The surface covered by the binder was mostly a helical stretch of the target, where alanine, leucine and phenylalanine side chains lay among charged residues, with loops and strands alongside. The target was an antibiotic biosynthesis monooxygenase family protein from Pseudonocardiaceae, and the binder was a 94-residue helical minibinder. Nothing was measured: all structures and outcomes came from computational prediction.

Target sequence: MIVLVNKMTVLGSAETYERLYERAGRYMEEQPGLIRYQLARSQKQPDVYFNVAEWETAEAFEQAARGERFAELLADLTGLVESDQDVYQVVFEGAPTSGE

Starting binder sequence: NFFRLLRRAFRRFLRKLRKNPKIPRKDREFLYYIWYLIFQGNPRAFREARSLLREYRKSADPEAREIARFILKAIEELEREEEEERRRRRRRLQ

Modelled complex:
Amino acid sequence: MIVLVNKMTVLGSAETYERLYERAGRYMEEQPGLIRYQLARSQKQPDVYFNVAEWETAEAFEQAARGERFAELLADLTGLVESDQDVYQVVFEGAPTSGE
Amino acid sequence: NFFRLLRRAFRRFLRKLRKNPKIPRKDREFLYYIWYLIFQGNPRAFREARSLLREYRKSADPEAREIARFILKAIEELEREEEEERRRRRRRLQ
């Protein structure tokens, strides 16, 4: 399992960005190997978002990134965000002991 | 300037692929992945994309090879714009 973290700084309309990103998320939901993802917005810096996505393997994400629909979504996002993305290995994780 | 150049190059890339529907699926998928790297807009991603493209060109379909050449030129232009922007920032901070 790998974690993809993408810091995005919106250069234009945050509403437009969120609509476009939702479409990218719907595409990714159809791709083999996606475990889950979240798009979070900074409360102190409203132009800043973090996408955190868990994939079964880096290769699964790489294959999803080869899709024509994804390339078209990236074209629409170009100029609306600055992206700083990296792939991470899980070092450890935890959950609350009373998560009922 | 940088993001305007990136957007224009990306749109031209998509048009070139659309005009060449006979390019094999594997080649199209590879070229889409290259643009995912370029979209990140940083020197590490540009170096990776350039390395992959140079190796790819050795065995690429002839039409895909021409698109790969276009992408390599686009990367060079984007890198020049990024470097120029970085130099401008350094001058202002001095």

At the outset, helix 1 of the binder presented F3, L6, R7 and F10 to the target, and helix 2 presented E29, Y32, Y33, Y36 and F39. Each candidate added substitutions to the parent sequence, meaning the best binder so far, and they were kept only if predicted binding improved. Positions always refer to the binder.

## Candidate 1

F to H at position 3, Y to N at position 32 and Y to A at position 33 greatly reduced predicted binding. H3 kept the old contacts. Y32 had lain against target R66, G67, E68 and A71 and hydrogen-bonded to E68; asparagine reached only R66 and A71, bonding to the R66 backbone. Y33 had covered target E62, A65 and R66, whereas alanine only grazed R66. Losing two broad rings probably left too little surface buried.

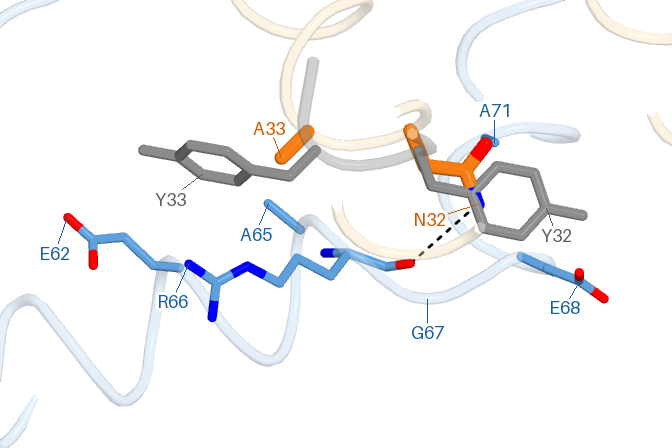
Y to N at position 32 and Y to A at position 33 near target E62, R66 and E68, with old side chains gray, new ones orange and target residues blue. Here and below, any dashes link polar atoms that lie close in one sampled model; the text counts only contacts that most of the models share.

## Candidate 2

With Y to F at position 32, Y to W at position 36 and Q to L at position 40, predicted affinity was far lower, and no reliable binding arrangement emerged. Y32 and Y36 had hydrogen-bonded to target E68 and Q85 respectively, while Q40 had been peripheral. The missing hydroxyls, or tryptophan's bulk beside target F61, F70 and L74, may have been responsible.

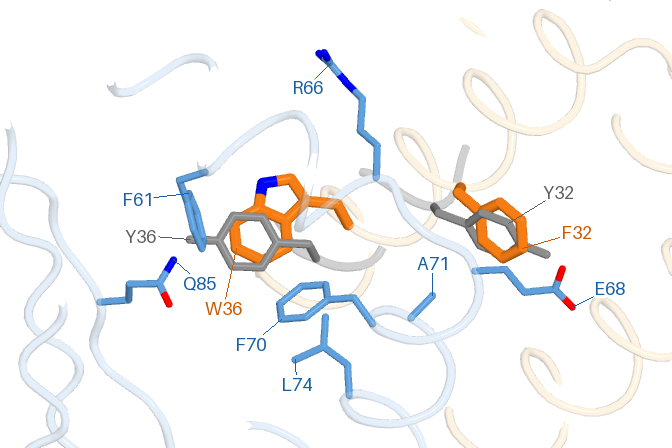
Y to W at position 36 and Y to F at position 32, with target F61, E68, F70 and Q85.

## Candidate 3

E to A at position 29, Y to F at position 32 and Y to L at position 36 lowered predicted affinity sharply. A29 still met target R66, and F32 kept the packing but lacked a hydroxyl to bond with target E68. L36 retained target A65 and F70 but lost F61, L74 and Q85, suggesting that this site needed reach and a polar tip as well as hydrophobicity.

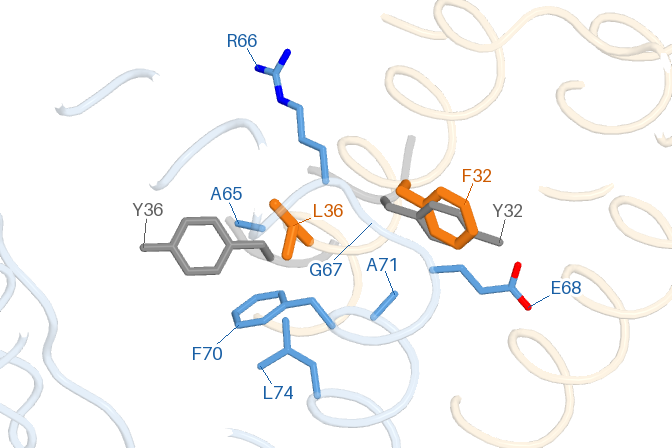
Y to F at position 32 and Y to L at position 36, with target A65, E68, F70 and L74.

## Candidate 4

After L to T at position 6 and E to W at position 29, predicted binding was much reduced. Leucine had rested on target T78, which the shorter threonine hardly reached, and binder R7 lost its hydrogen bond to the T78 backbone. W29, like glutamate, met only target R66, so its bulk apparently offered no compensation.

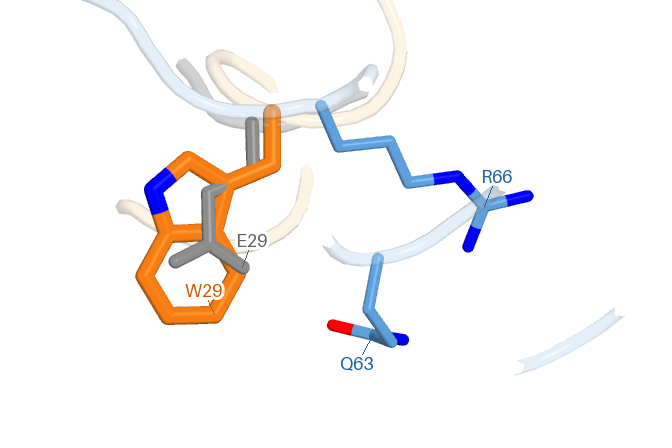
E to W at position 29, with target Q63 and R66.

## Candidate 5

Y to N at position 33, F to V at position 39 and R to Y at position 44 gave far lower predicted affinity. The binder could not be placed with confidence. R44 had been marginal, but Y33 had covered target E62, A65 and R66, and F39 target L74 and L77. Shrinking both aromatics plausibly removed important packing.

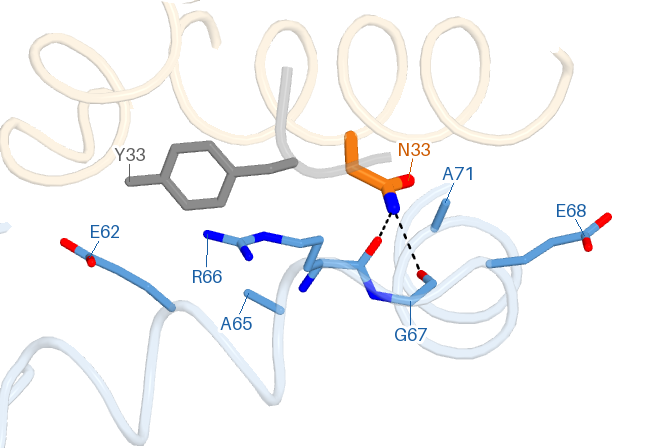
Y to N at position 33, with target E62, A65 and R66.

## Candidate 6

F to W at position 3, L to V at position 6 and R to D at position 7 reduced predicted binding. F3 had touched target L11, G79 and E82; tryptophan lay on E82 and S83 instead. V6 and D7 still met target T78, but the backbone hydrogen bond made by R7 disappeared, probably because aspartate cannot donate one to a carbonyl.

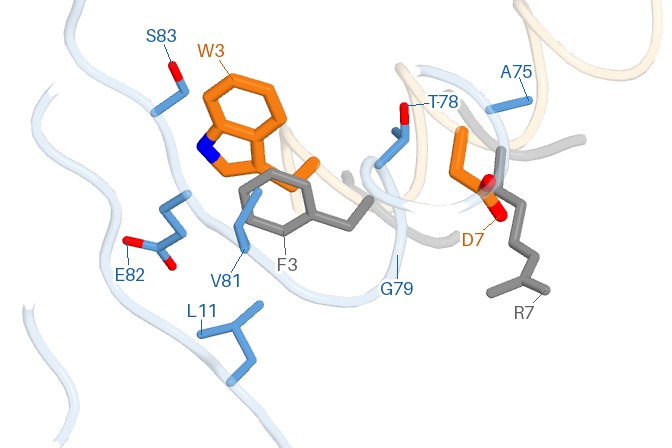
F to W at position 3 and R to D at position 7, with target L11, T78, E82 and S83.

## Candidate 7

With F to Y at position 3 and R to K at position 7, predicted affinity was higher, and this became the parent sequence. Tyrosine preserved the ring's contacts with target L11, G79 and E82. Lysine hydrogen-bonded to the backbone of target A75 as well as T78. Its ammonium group may have suited these carbonyls, although neither substitution was tested alone.

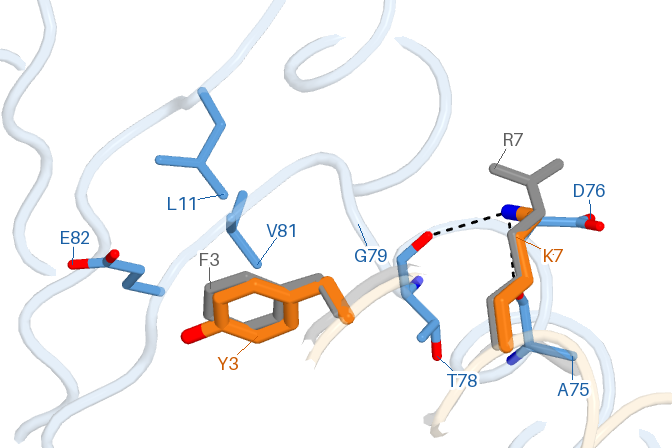
F to Y at position 3 and R to K at position 7, with target L11, A75, T78 and G79.

## Candidate 8

L to M at position 14, F to A at position 30 and E to A at position 76 improved predicted binding, and all three entered the parent sequence. L14 had only brushed target A75, whereas the longer, flexible methionine lay against target E68, a possible source of the gain. Position 30 stayed marginal and position 76 made no lasting contact. Elsewhere, binder Y3 exchanged target E82 for T78, F39 gained target A75, K7 lost its A75 bond and F10 left target L74.

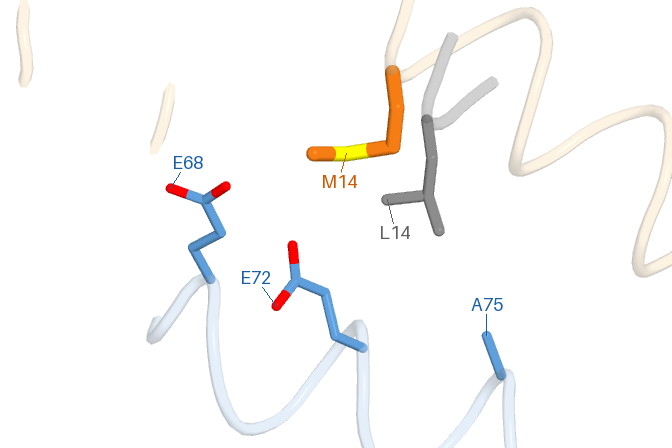
L to M at position 14, with target E68, E72 and A75.

## Candidate 9

K to G at position 22, L to H at position 37 and L to I at position 78 left predicted affinity far below that of the new parent sequence. None of these positions touched the target consistently, before or after. A salt bridge from binder R89 to target E82 was lost and F39 changed partners, so the effect may have been indirect, through the binder's fold.

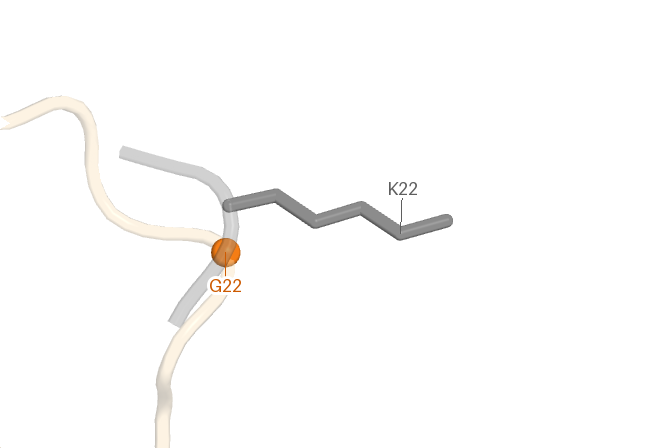
K to G at position 22, with no target residue close enough to draw.

## Candidate 10

Combining R to Q at position 18 with E to I at position 29 strongly reduced predicted binding and left the binder's placement uncertain. In the parent sequence, R18 formed salt bridges with target E68 and E72, and E29 lay against target R66. Both substitutions removed a charge complementary to the target, a plausible cause.

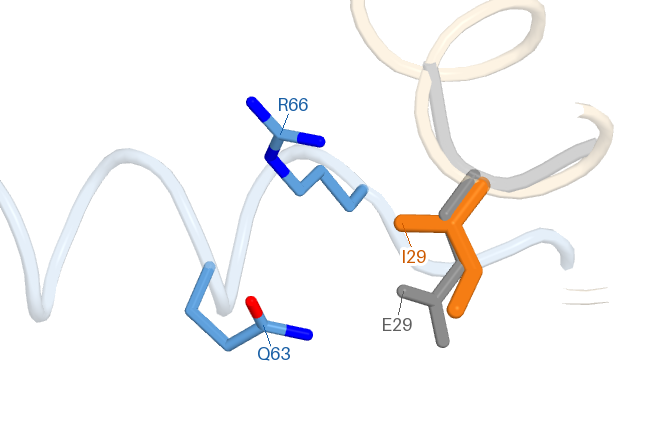
E to I at position 29, with the variant laid onto the parent's pose beside target Q63 and R66.

## Candidate 11

For F to V at position 2, R to K at position 44 and S to I at position 59, predicted affinity was much lower. Only R44 had even grazed the target, at Q85, and none of the replacements made lasting contact. Binder K7 and R89 lost their polar links to target T78 and E82, for reasons the contacts did not reveal.

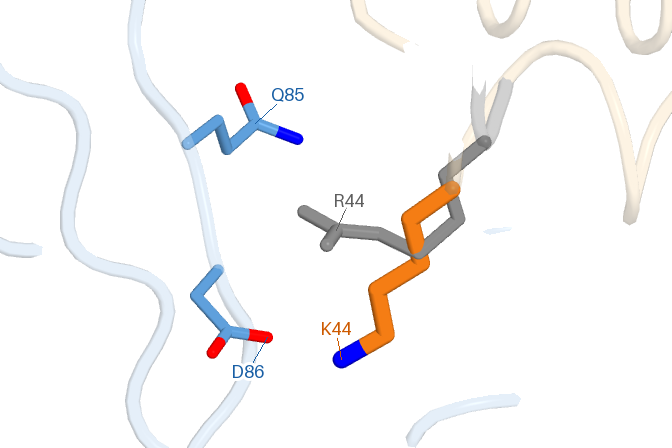
R to K at position 44, with target Q85 and D86.

## Candidate 12

F to V at position 10 and Y to R at position 32 reduced predicted binding substantially. F10 had spanned target A71, E72 and A75, while valine reached only A75. R32 bonded to the backbone of target R66 but gave up the G67 contact and the E68 hydrogen bond. Flat rings probably fitted better over the target's small alanine and glycine residues.

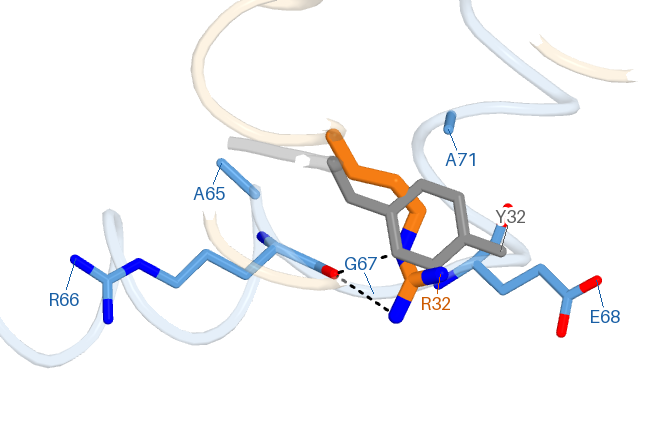
Y to R at position 32, with target R66, G67, E68 and A71.

## Candidate 13

With K to W at position 7, E to W at position 29 and R to T at position 44, predicted affinity fell steeply, and the modelled complex was unreliable. K7 had bonded to the backbone of target T78 and E29 had met target R66, while R44 was peripheral. Rigid indoles may have been poor replacements for those two flexible, charged chains.

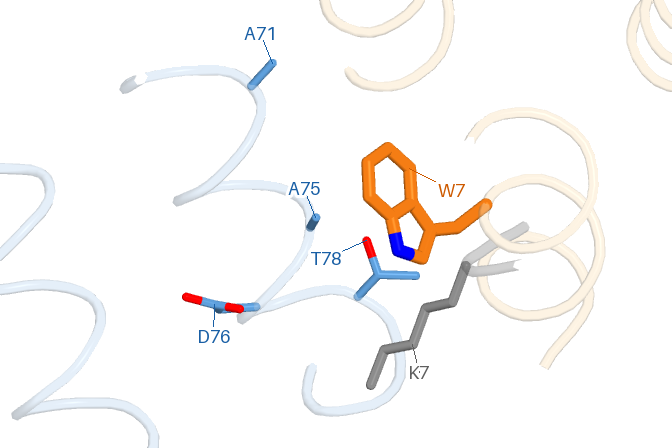
K to W at position 7, with target A75, D76 and T78.

## Candidate 14

L to I at position 6, R to E at position 18 and F to Y at position 39 greatly lowered predicted affinity. Charge reversal removed the salt bridges to target E68 and E72 and probably introduced repulsion. I6 scarcely reached target T78, and Y39 kept target L74 but lost A75, so any of the three could have contributed.

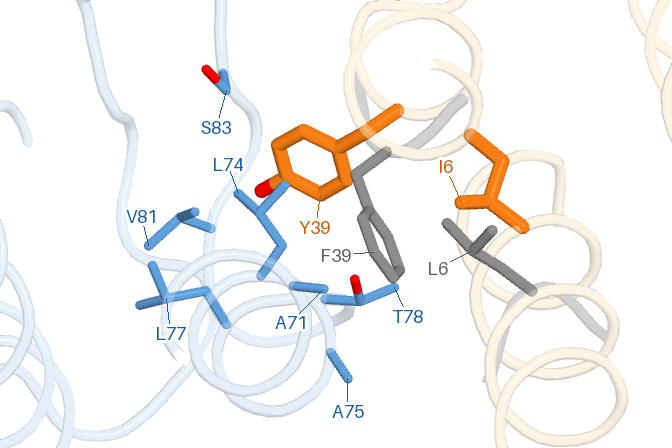
F to Y at position 39 and L to I at position 6, with target L74, A75 and T78.

## Candidate 15

After Y to K at position 33, F to N at position 39 and Y to A at position 56, predicted binding was heavily reduced, with no dependable placement of the binder. Polar chains presumably could not replace the rings that had covered target E62, A65 and R66 (Y33) and target L74 and A75 (F39). Y56 had made no persistent target contact.

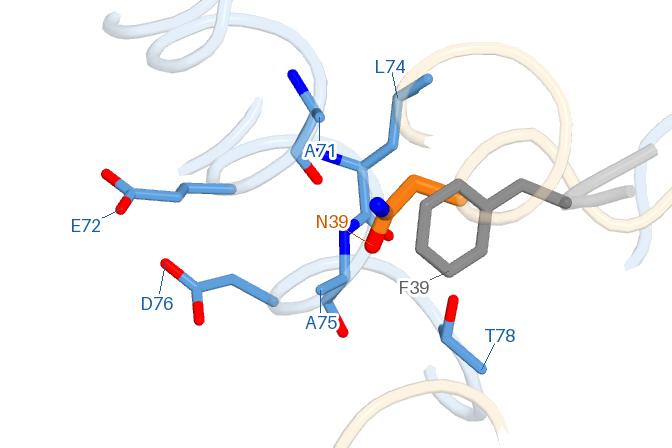
F to N at position 39, with the variant laid onto the parent's pose beside target L74, A75 and T78.

## Candidate 16

Y to N at position 3, A to E at position 30 and Y to A at position 32 gave much lower predicted affinity. N3 kept only target G79, A32 kept only target R66, and E30 made no lasting contact. Binder R28 gained a salt bridge to target E68, but this apparently could not offset the lost aromatic packing.

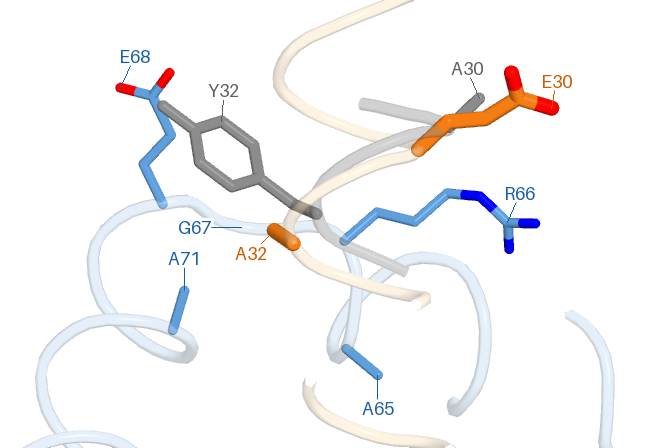
Y to A at position 32 and A to E at position 30, with target R66, E68 and A71.

## Candidate 17

I to V at position 34 and R to E at position 54 reduced predicted binding by a wide margin. Neither position engaged the target steadily in either form, and the contacts did not explain the result.

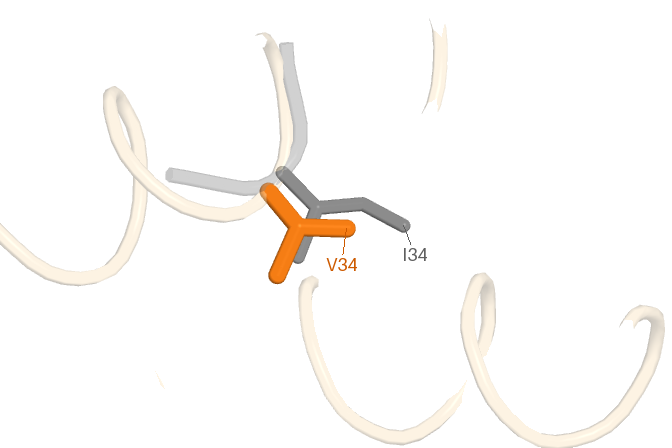
I to V at position 34, with no target residue near enough to show.

## Candidate 18

With L to E at position 6 and Y to F at position 33, predicted affinity was far lower. F33 retained target E62, A65 and R66. E6 hardly reached target T78, and binder Y3, K7 and M14 each lost an interaction. This suggested a disturbed helix 1, though a role for the missing hydroxyl could not be excluded.

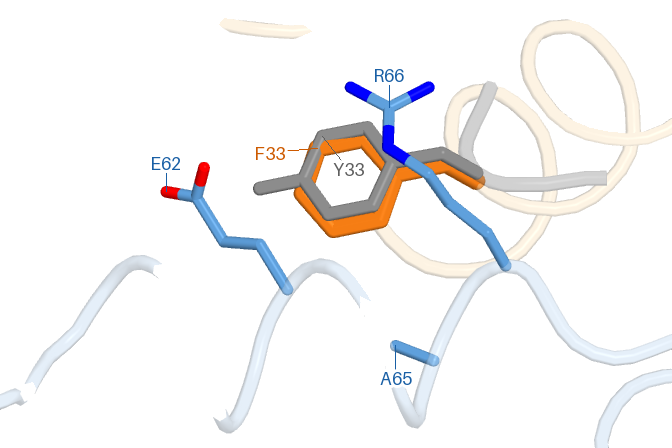
Y to F at position 33, with target E62, A65 and R66.

## What the predictions favored

Candidate 8 was the best design, with a confidently modelled interface and far higher predicted affinity than the start. It carried Y3 and K7 from candidate 7, together with M14, A30 and A76.

Final binder sequence: NFYRLLKRAFRRFMRKLRKNPKIPRKDREALYYIWYLIFQGNPRAFREARSLLREYRKSADPEAREIARFILKAIAELEREEEEERRRRRRRLQ

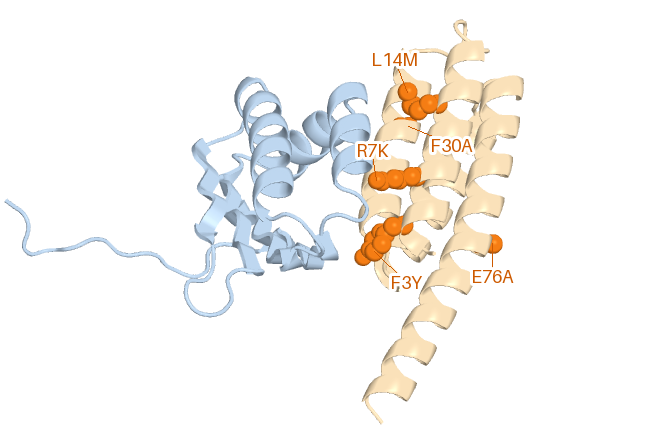
The whole final complex, with the target pale blue, the binder pale orange and side chains that differ from the start as orange spheres.

On helix 2, the predictions favored an aromatic face. Tyrosines at positions 32 and 36 combined broad packing with hydrogen bonds to target E68 and Q85, while Y33 covered target E62, A65 and R66, and F39 met target L74 and A75. On helix 1, they favored rings at positions 3 and 10, leucine at 6 and a flexible hydrogen-bond donor at 7 against target T78, and methionine at 14. Complementary charges completed the interface: binder R18 with target E68 and E72, binder E29 beside target R66, and binder R89 with target E82.

Because substitutions always came in groups, these individual preferences remained inferences. The predictions disfavored candidates that shrank the interface rings, introduced tryptophan, replaced L6 or removed the positive charge at position 18, and they gave no grounds for treating positions outside the interface as free to change.